# Redesigning a minibinder for a beta-1,4-galactosyltransferase

The target was a beta-1,4-galactosyltransferase from Chloroflexota.

Target sequence: MIFVTVGGMRGFERLVCQMDLIAGELEEQVVMQIGSTDYEPRNCDYSRFIPRDDMKKLYADARVVVCHAGTGSILAALEHNKPLVLVPRLRKHGEVFDDHQLEIAREMESRGITVVYDISNLQSAVENVDIGPVEIKGETTLVHMLKEYLDQLEK

Starting binder: HDFYRRLRSLISRLALAYYLENQSDDADEIADVIALLDDDEEYISEESVEEAARLFIRIIERRQ

This is the structural model for those sequences.
Amino acid sequence: MIFVTVGGMRGFERLVCQMDLIAGELEEQVVMQIGSTDYEPRNCDYSRFIPRDDMKKLYADARVVVCHAGTGSILAALEHNKPLVLVPRLRKHGEVFDDHQLEIAREMESRGITVVYDISNLQSAVENVDIGPVEIKGETTLVHMLKEYLDQLEK
Amino acid sequence: HDFYRRLRSLISRLALAYYLENQSDDADEIADVIALLDDDEEYISEESVEEAARLFIRIIERRQ
């Protein structure tokens, strides 16, 4: 089963529409949590909002998790050890006010997580994704940057 | 003001990267850091971002 989640508050038309098309072409079951997305899927089961305990079951049953690049959604998928495909909301598509999700997605991609920027690549990503080895890059520079930011607050 | 936006982005990226490298040992505490950052809000709570940063630093320093 492919589990798709877009987070709790915002819609994500680009992701939901494309995954609905893919659900019509695949024999594998697709289940989507679509939040405030106006488009209603025609080829798969969906819910707008899913209780926490039901979300855990969907993560546990999934072969692949497809989600927006929200920090909480990413952590939940990682905690269940599932193959993950990230689709960041992008400011250039009018989906967010800044590129916070893009920055998170690029960080995860540099560590071996599959990220889809062009939605036309989503089907291939979902069909080919696996839990690969995570690349460990060392965090010394980023931790030093964080401490420098905190020091600025003291001044 | 870009300062708190950049700090939030940095903490978010660091918390996820740390979880990937160390897996599960600090999962609950990393979840607490991420909860303070709340990705769905348009505005940034400066106090929540500062608390998340300090909590994350304590996690890192305890492991060293």

Nothing here was measured: every structure and every effect on binding is a computed prediction.

## L10->W + D39->E

What L10->W + D39->E did to predicted binding was weaken it. In the binder's first helix, L10 had nestled among target L142, M145, L146 and Y149, while tryptophan reached only M145 and Y149, perhaps too bulky for that hydrophobic patch. At binder loop position 39, glutamate kept aspartate's hydrogen bonds to target T71 and H100 but lost contact with G70.

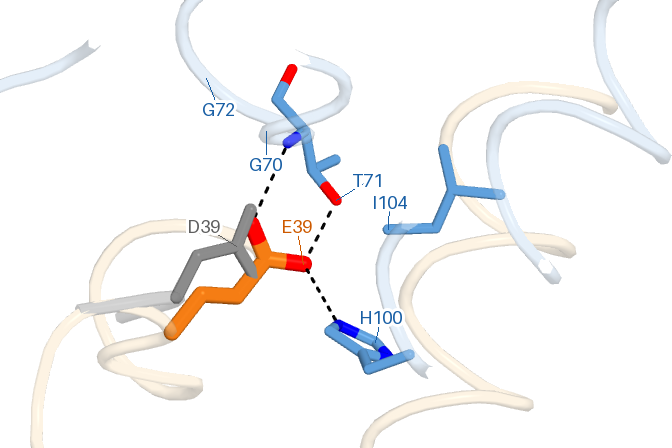
D39->E beside target G70, T71 and H100, with the old side chain gray, the new one orange and target residues blue. In every panel, a dashed line is a polar contact in that particular model; the discussion ignores those that don't recur across predictions.

## L7->Y + E41->D

With L7->Y + E41->D, modelled binding deteriorated relative to the running best, still the starting design. Position 7 in the binder's first helix lay against target Y149 as either residue, but nearby binder F3 and Y4 lost hold of target L153. The larger ring may have nudged that end of the helix. Shortening binder loop residue E41 removed only a glancing contact with target R10.

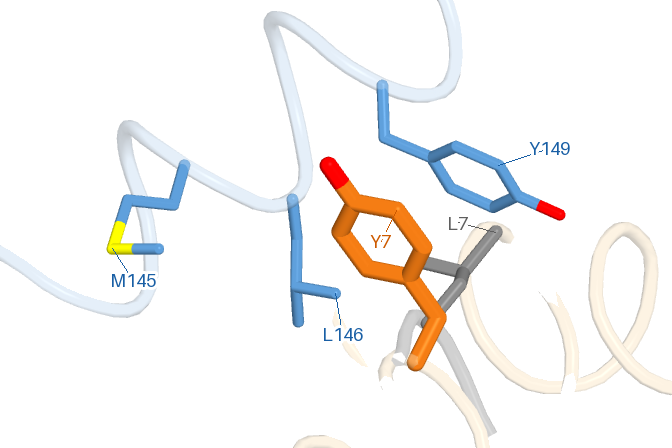
L7->Y with target M145, L146 and Y149.

## I11->L + E21->K

The I11->L + E21->K candidate was predicted to engage the target less strongly than the running best did. Leucine at 11 made firmer contact with target L146. Farther along the binder's first helix, lysine at 21 still touched target I136 but gave up glutamate's salt bridge to R111. That bridge may matter more than relieving the like-charge pairing with target E139.

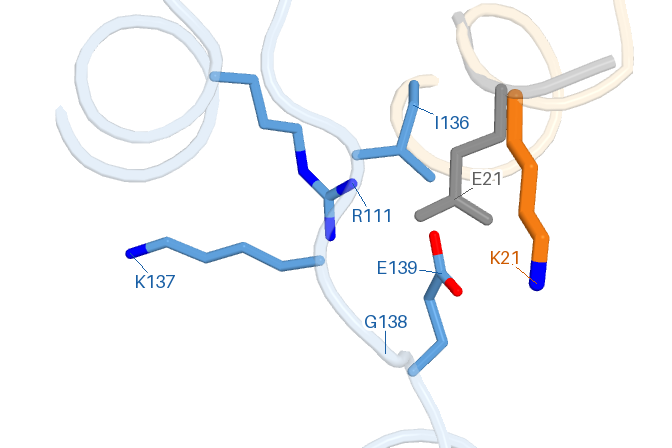
E21->K with target R111, I136 and E139.

## L10->F + R13->D

Computed binding under L10->F + R13->D was severely impaired. The binder could not be placed reliably, so its new contacts are unknown. Previously, binder L10 had sat in the hydrophobic patch around target L146, and binder R13 had formed a salt bridge with target E107 while lying against E103 and I104. Aspartate would plausibly be repelled by those glutamates, though the phenylalanine may also have contributed.

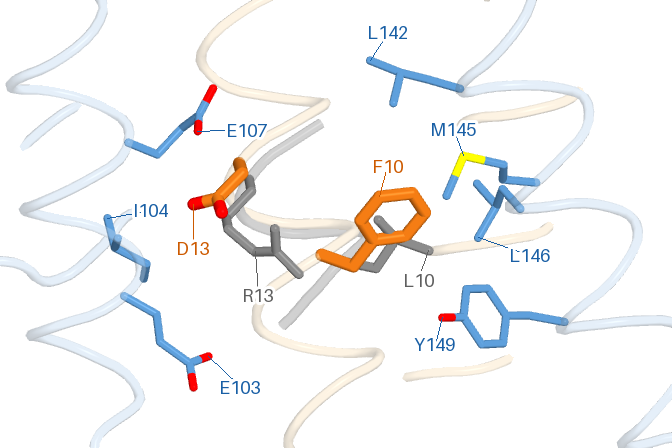
L10->F + R13->D with target E103, E107, L142, L146 and Y149.

## E41->D + A53->E

E41->D + A53->E left predicted binding about as it was, and neither change was kept. In the binder's third helix, A53 had touched target L150, whereas glutamate hydrogen-bonded to Y149. The binder shifted, and its F3 and R6 came away from target Y149, possibly cancelling the gain. Binder D41 made no lasting contact.

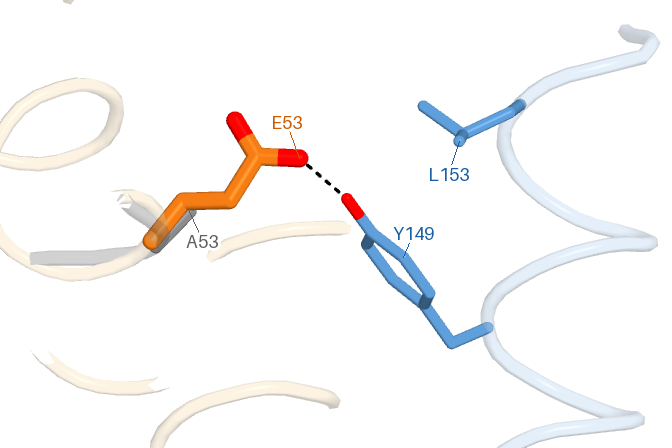
A53->E near target Y149 and L153, with the old binder overlaid on the new pose.

## E21->H + D40->F

Relative to the running best, expected binding declined with E21->H + D40->F. Binder loop residue D40 had only grazed target G8 and R10, and phenylalanine settled against R10 and H68. Histidine at binder position 21, usually uncharged, kept target I136 but lost the salt bridge to R111. As with lysine, that loss is a likely cost.

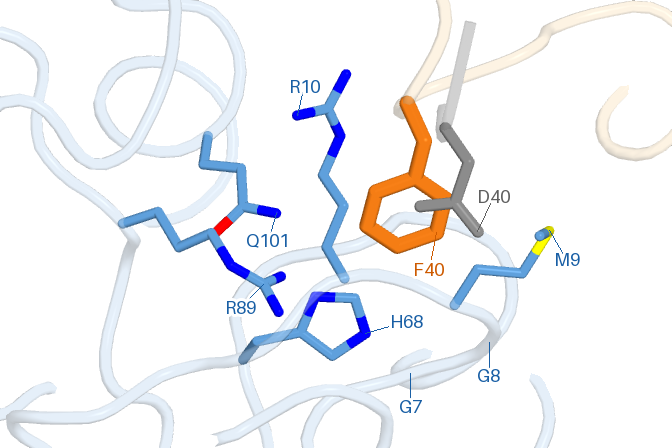
D40->F with target G8, R10 and H68.

## L14->R + L16->A

The L14->R + L16->A candidate bound less strongly in the model than the running best did. Both changes removed leucines from the binder's first helix. Arginine at 14 formed salt bridges with target E107 and E139, but left L146 and approached the positive R111. Alanine at 16 retained target M108 while losing T71, I74 and L75. The new charge pairs apparently could not repay the lost hydrophobic packing.

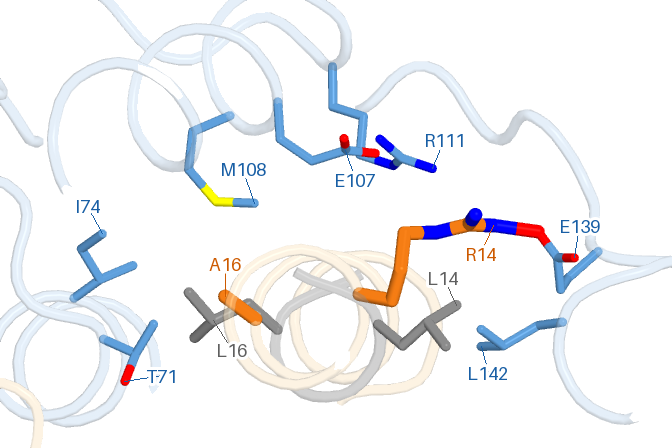
L14->R + L16->A with target I74, E107, M108, R111 and E139.

## A17->Q + D39->L

Under A17->Q + D39->L, predicted binding was greatly impaired. Binder A17 had rested against target R111, and glutamine added a hydrogen bond to it and a contact with E139. In the binder's loop, leucine at 39 fell out of steady contact. Its side chain cannot replace aspartate's hydrogen bonds to target T71 and H100, which seems the likelier source of the damage.

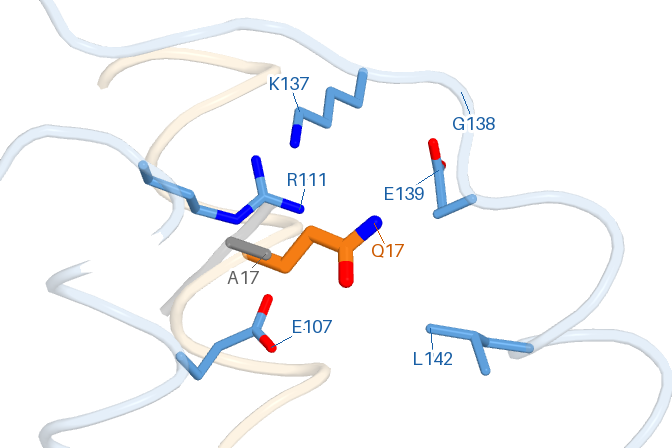
A17->Q with target E107, R111 and E139.

## A27->V + D39->P

The modelled effect of A27->V + D39->P was to weaken binding. In the binder's second helix, valine leaned on target E79, which alanine had scarcely reached. Proline at binder position 39 merely brushed target T71 and G72, with none of aspartate's hydrogen bonds. Together with the glutamate and leucine candidates, this suggests that the site prefers a short hydrogen-bond acceptor.

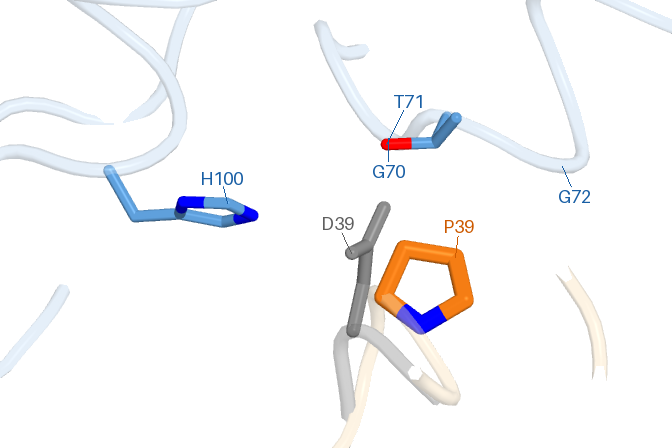
D39->P with target G70, T71, G72 and H100.

## I11->V + I57->M

With I11->V + I57->M, predicted binding improved, and this candidate became the running best. In the binder's third helix, I57 had touched target L146 and K147. Methionine kept both and extended to V143 and L150, so its long, flexible side chain may follow this hydrophobic surface better. Valine at binder position 11 skimmed target L146, as isoleucine had. The gain came despite binder E61 losing its salt bridge to target K147.

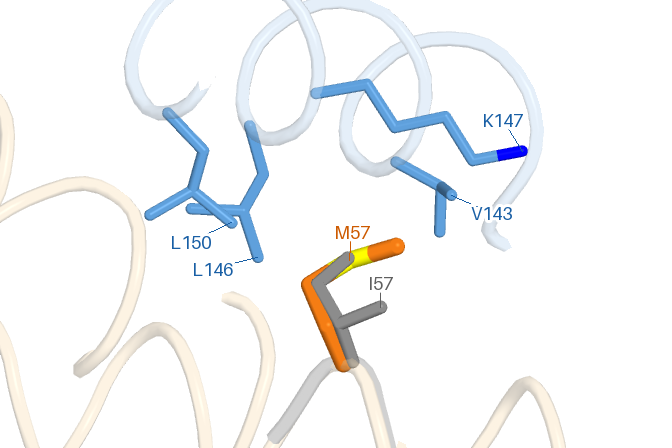
I57->M with target V143, L146, K147 and L150.

## Y18->F + I34->F

The Y18->F + I34->F candidate was computed to engage the target less strongly than the new running best did. Binder Y18, in the first helix, had no stable partner, and phenylalanine only grazed target E139. In the binder's second helix, F34 covered target T71 and L75 just as isoleucine had. These contacts do not explain the decline.

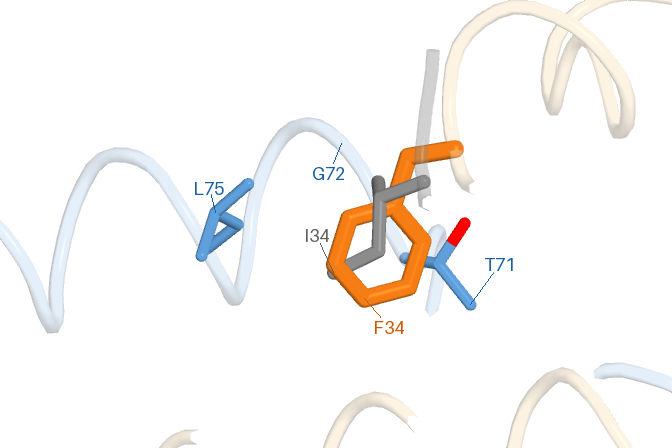
I34->F with target T71, G72 and L75.

## R5->Y + I34->N

Modelled binding was impaired under R5->Y + I34->N. Near the start of the binder, tyrosine kept arginine's contact with target D98, reached H100 and hydrogen-bonded to E103. Asparagine at 34 stayed against target T71 and L75, though a polar amide is probably a poor partner for leucine. Elsewhere, binder M57 and I60 both lost target V143.

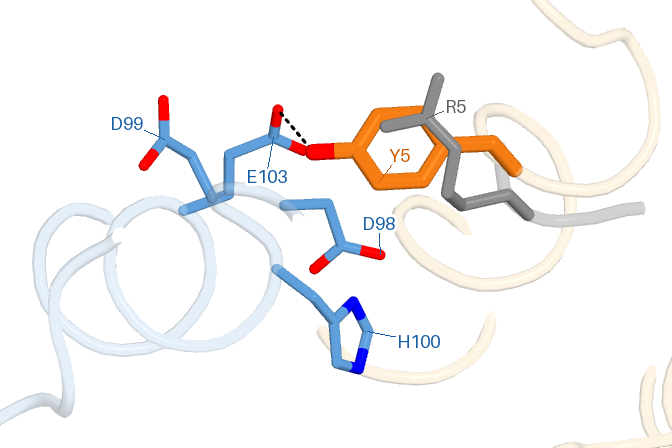
R5->Y with target D98, H100 and E103.

## D40->E + F56->L

D40->E + F56->L strengthened predicted binding, and both changes were carried forward. Binder D40 had touched target G7 and hydrogen-bonded to the backbone of G8. Glutamate, one carbon longer, instead lay against target M9 and hydrogen-bonded to H68. In the binder's third helix, leucine preserved phenylalanine's contact with target L146. Longer reach in the loop or less bulk in the helix could have helped.

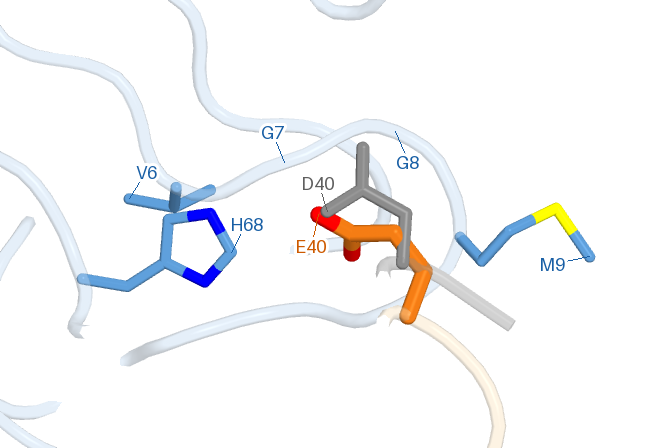
D40->E with target G7, G8, M9 and H68.

## D25->V + I34->F

Relative to the running best, computed binding improved with D25->V + I34->F, and the pair was kept. Binder loop position 25 made no steady target contact before or after, and F34 again met target T71 and L75. Binder Y18 gained contact with target E139, and binder A27 with target E79, hinting at a subtle resettling. I34->F had earlier lost ground with another partner in another background, so the ring alone cannot be credited.

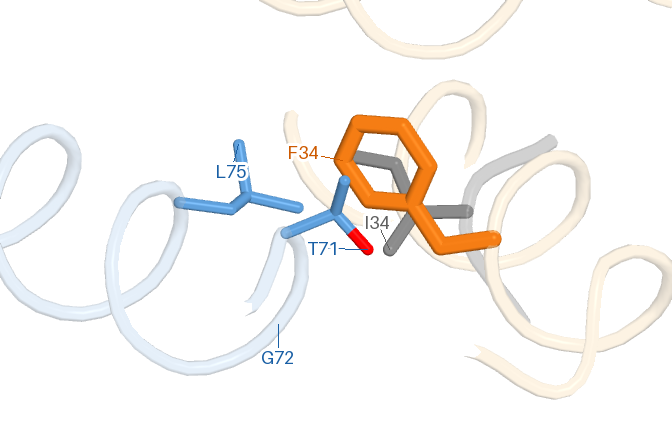
I34->F beside target T71, G72 and L75.

## Y18->R + Y19->H

The Y18->R + Y19->H candidate was predicted to hold the target far less strongly than the running best did. Arginine at binder position 18 stayed against target E139 without forming a salt bridge. Binder Y19 had spanned target L75, L78 and E79, and histidine lost E79. A smaller, more polar ring may suit those leucines poorly, though the contacts hardly account for so large a drop.

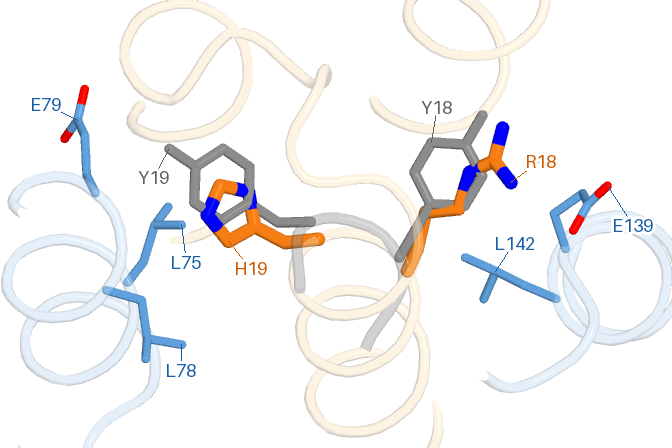
Y18->R + Y19->H with target L75, L78, E79 and E139.

## Y18->F + R54->E

Expected binding under Y18->F + R54->E was roughly preserved, and the running best stayed in place. Binder residue 18 still touched target E139 without its hydroxyl. In the binder's third helix, reversing the charge at 54 broke the salt bridge to target E154 and loosened contact with L150. That bridge, near the end of the target chain, appears dispensable.

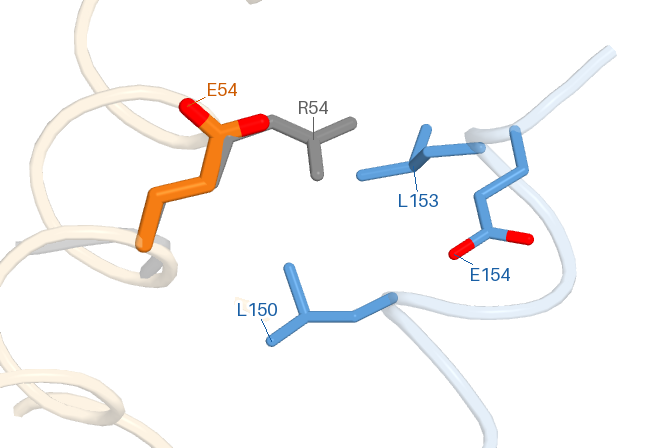
R54->E with target L150, L153 and E154.

## L14->M + A53->L

What L14->M + A53->L did to modelled binding was weaken it. Binder L14 had contacted target E139, L142, V143 and L146, of which methionine kept only L146, adding M145. Leucine at binder position 53 traded alanine's faint contacts for target Y149, while binder R6 lost that same residue and binder R5 its salt bridge to target E103. Either change may have displaced the first helix.

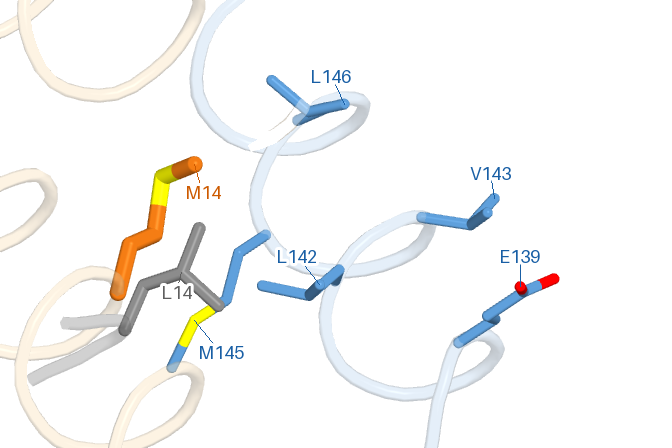
L14->M with target L142, V143, M145 and L146.

## Y4->R + A27->E

With Y4->R + A27->E, predicted binding deteriorated relative to the running best. Binder Y4 had rested on target L153, whereas arginine found no lasting partner. Binder A27 had touched target E79, so glutamate there brought negative charges together. Lost hydrophobic contact and charge repulsion are both plausible causes.

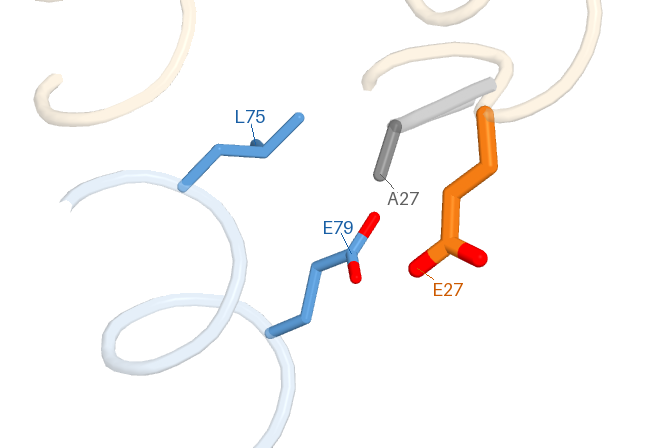
A27->E with target L75 and E79.

## L14->A + Y18->F

The L14->A + Y18->F candidate was computed to engage the target about as strongly as the running best did, and was not adopted. Alanine at binder position 14 kept only target L142, giving up E139, V143 and L146, while binder F18 stayed against target E139. Leucine's broad contacts here may have contributed less than their extent suggested.

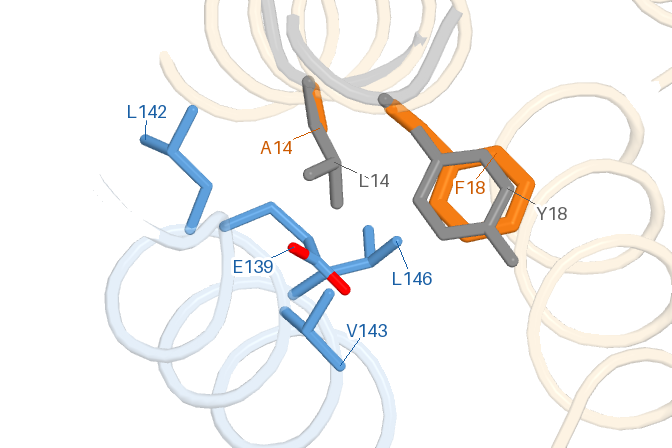
L14->A + Y18->F with target E139, L142, V143 and L146.

## The final design

The best design combined I11->V + D25->V + I34->F + D40->E + F56->L + I57->M. It was predicted to bind far better than the start, with a confidently modelled interface.

Final binder: HDFYRRLRSLVSRLALAYYLENQSVDADEIADVFALLDDEEEYISEESVEEAARLLMRIIERRQ

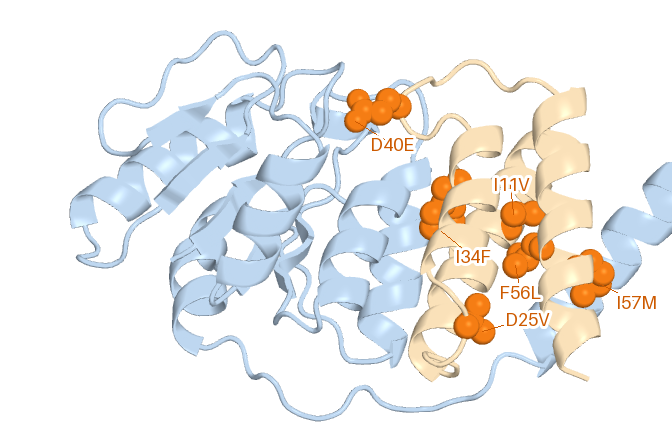
The final complex, with the target pale blue, the binder pale orange and side chains that differ from the start as orange spheres.

## What this target wants from a binder

The predictions favor a first helix that combines hydrophobic packing with matched charges. Binder L10 sits among target L142, M145, L146 and Y149, while binder L16, Y19 and L20 cover the patch around target L75, L78 and M108. The binder's aromatic F3 and Y4 meet target L153. A positive residue at binder position 13 suits target E107, and a negative one at 21 suits target R111.

Beyond that helix, they favor aspartate at binder position 39 for the backbone of target T71, and glutamate at 40 for the target's G7 to M9 loop. Hydrophobic residues suit binder positions 34, 56 and 57, with methionine at 57 stretching from target L146 to L150. Alanine at binder position 14 and glutamate at 54 appear tolerated.

Because changes came in pairs, these individual preferences are inferences. Within that limit, the predictions argue against acids at binder positions 13 and 27, aromatic bulk at 10, smaller side chains at 16 and 19, and replacing the binder's E21 or D39.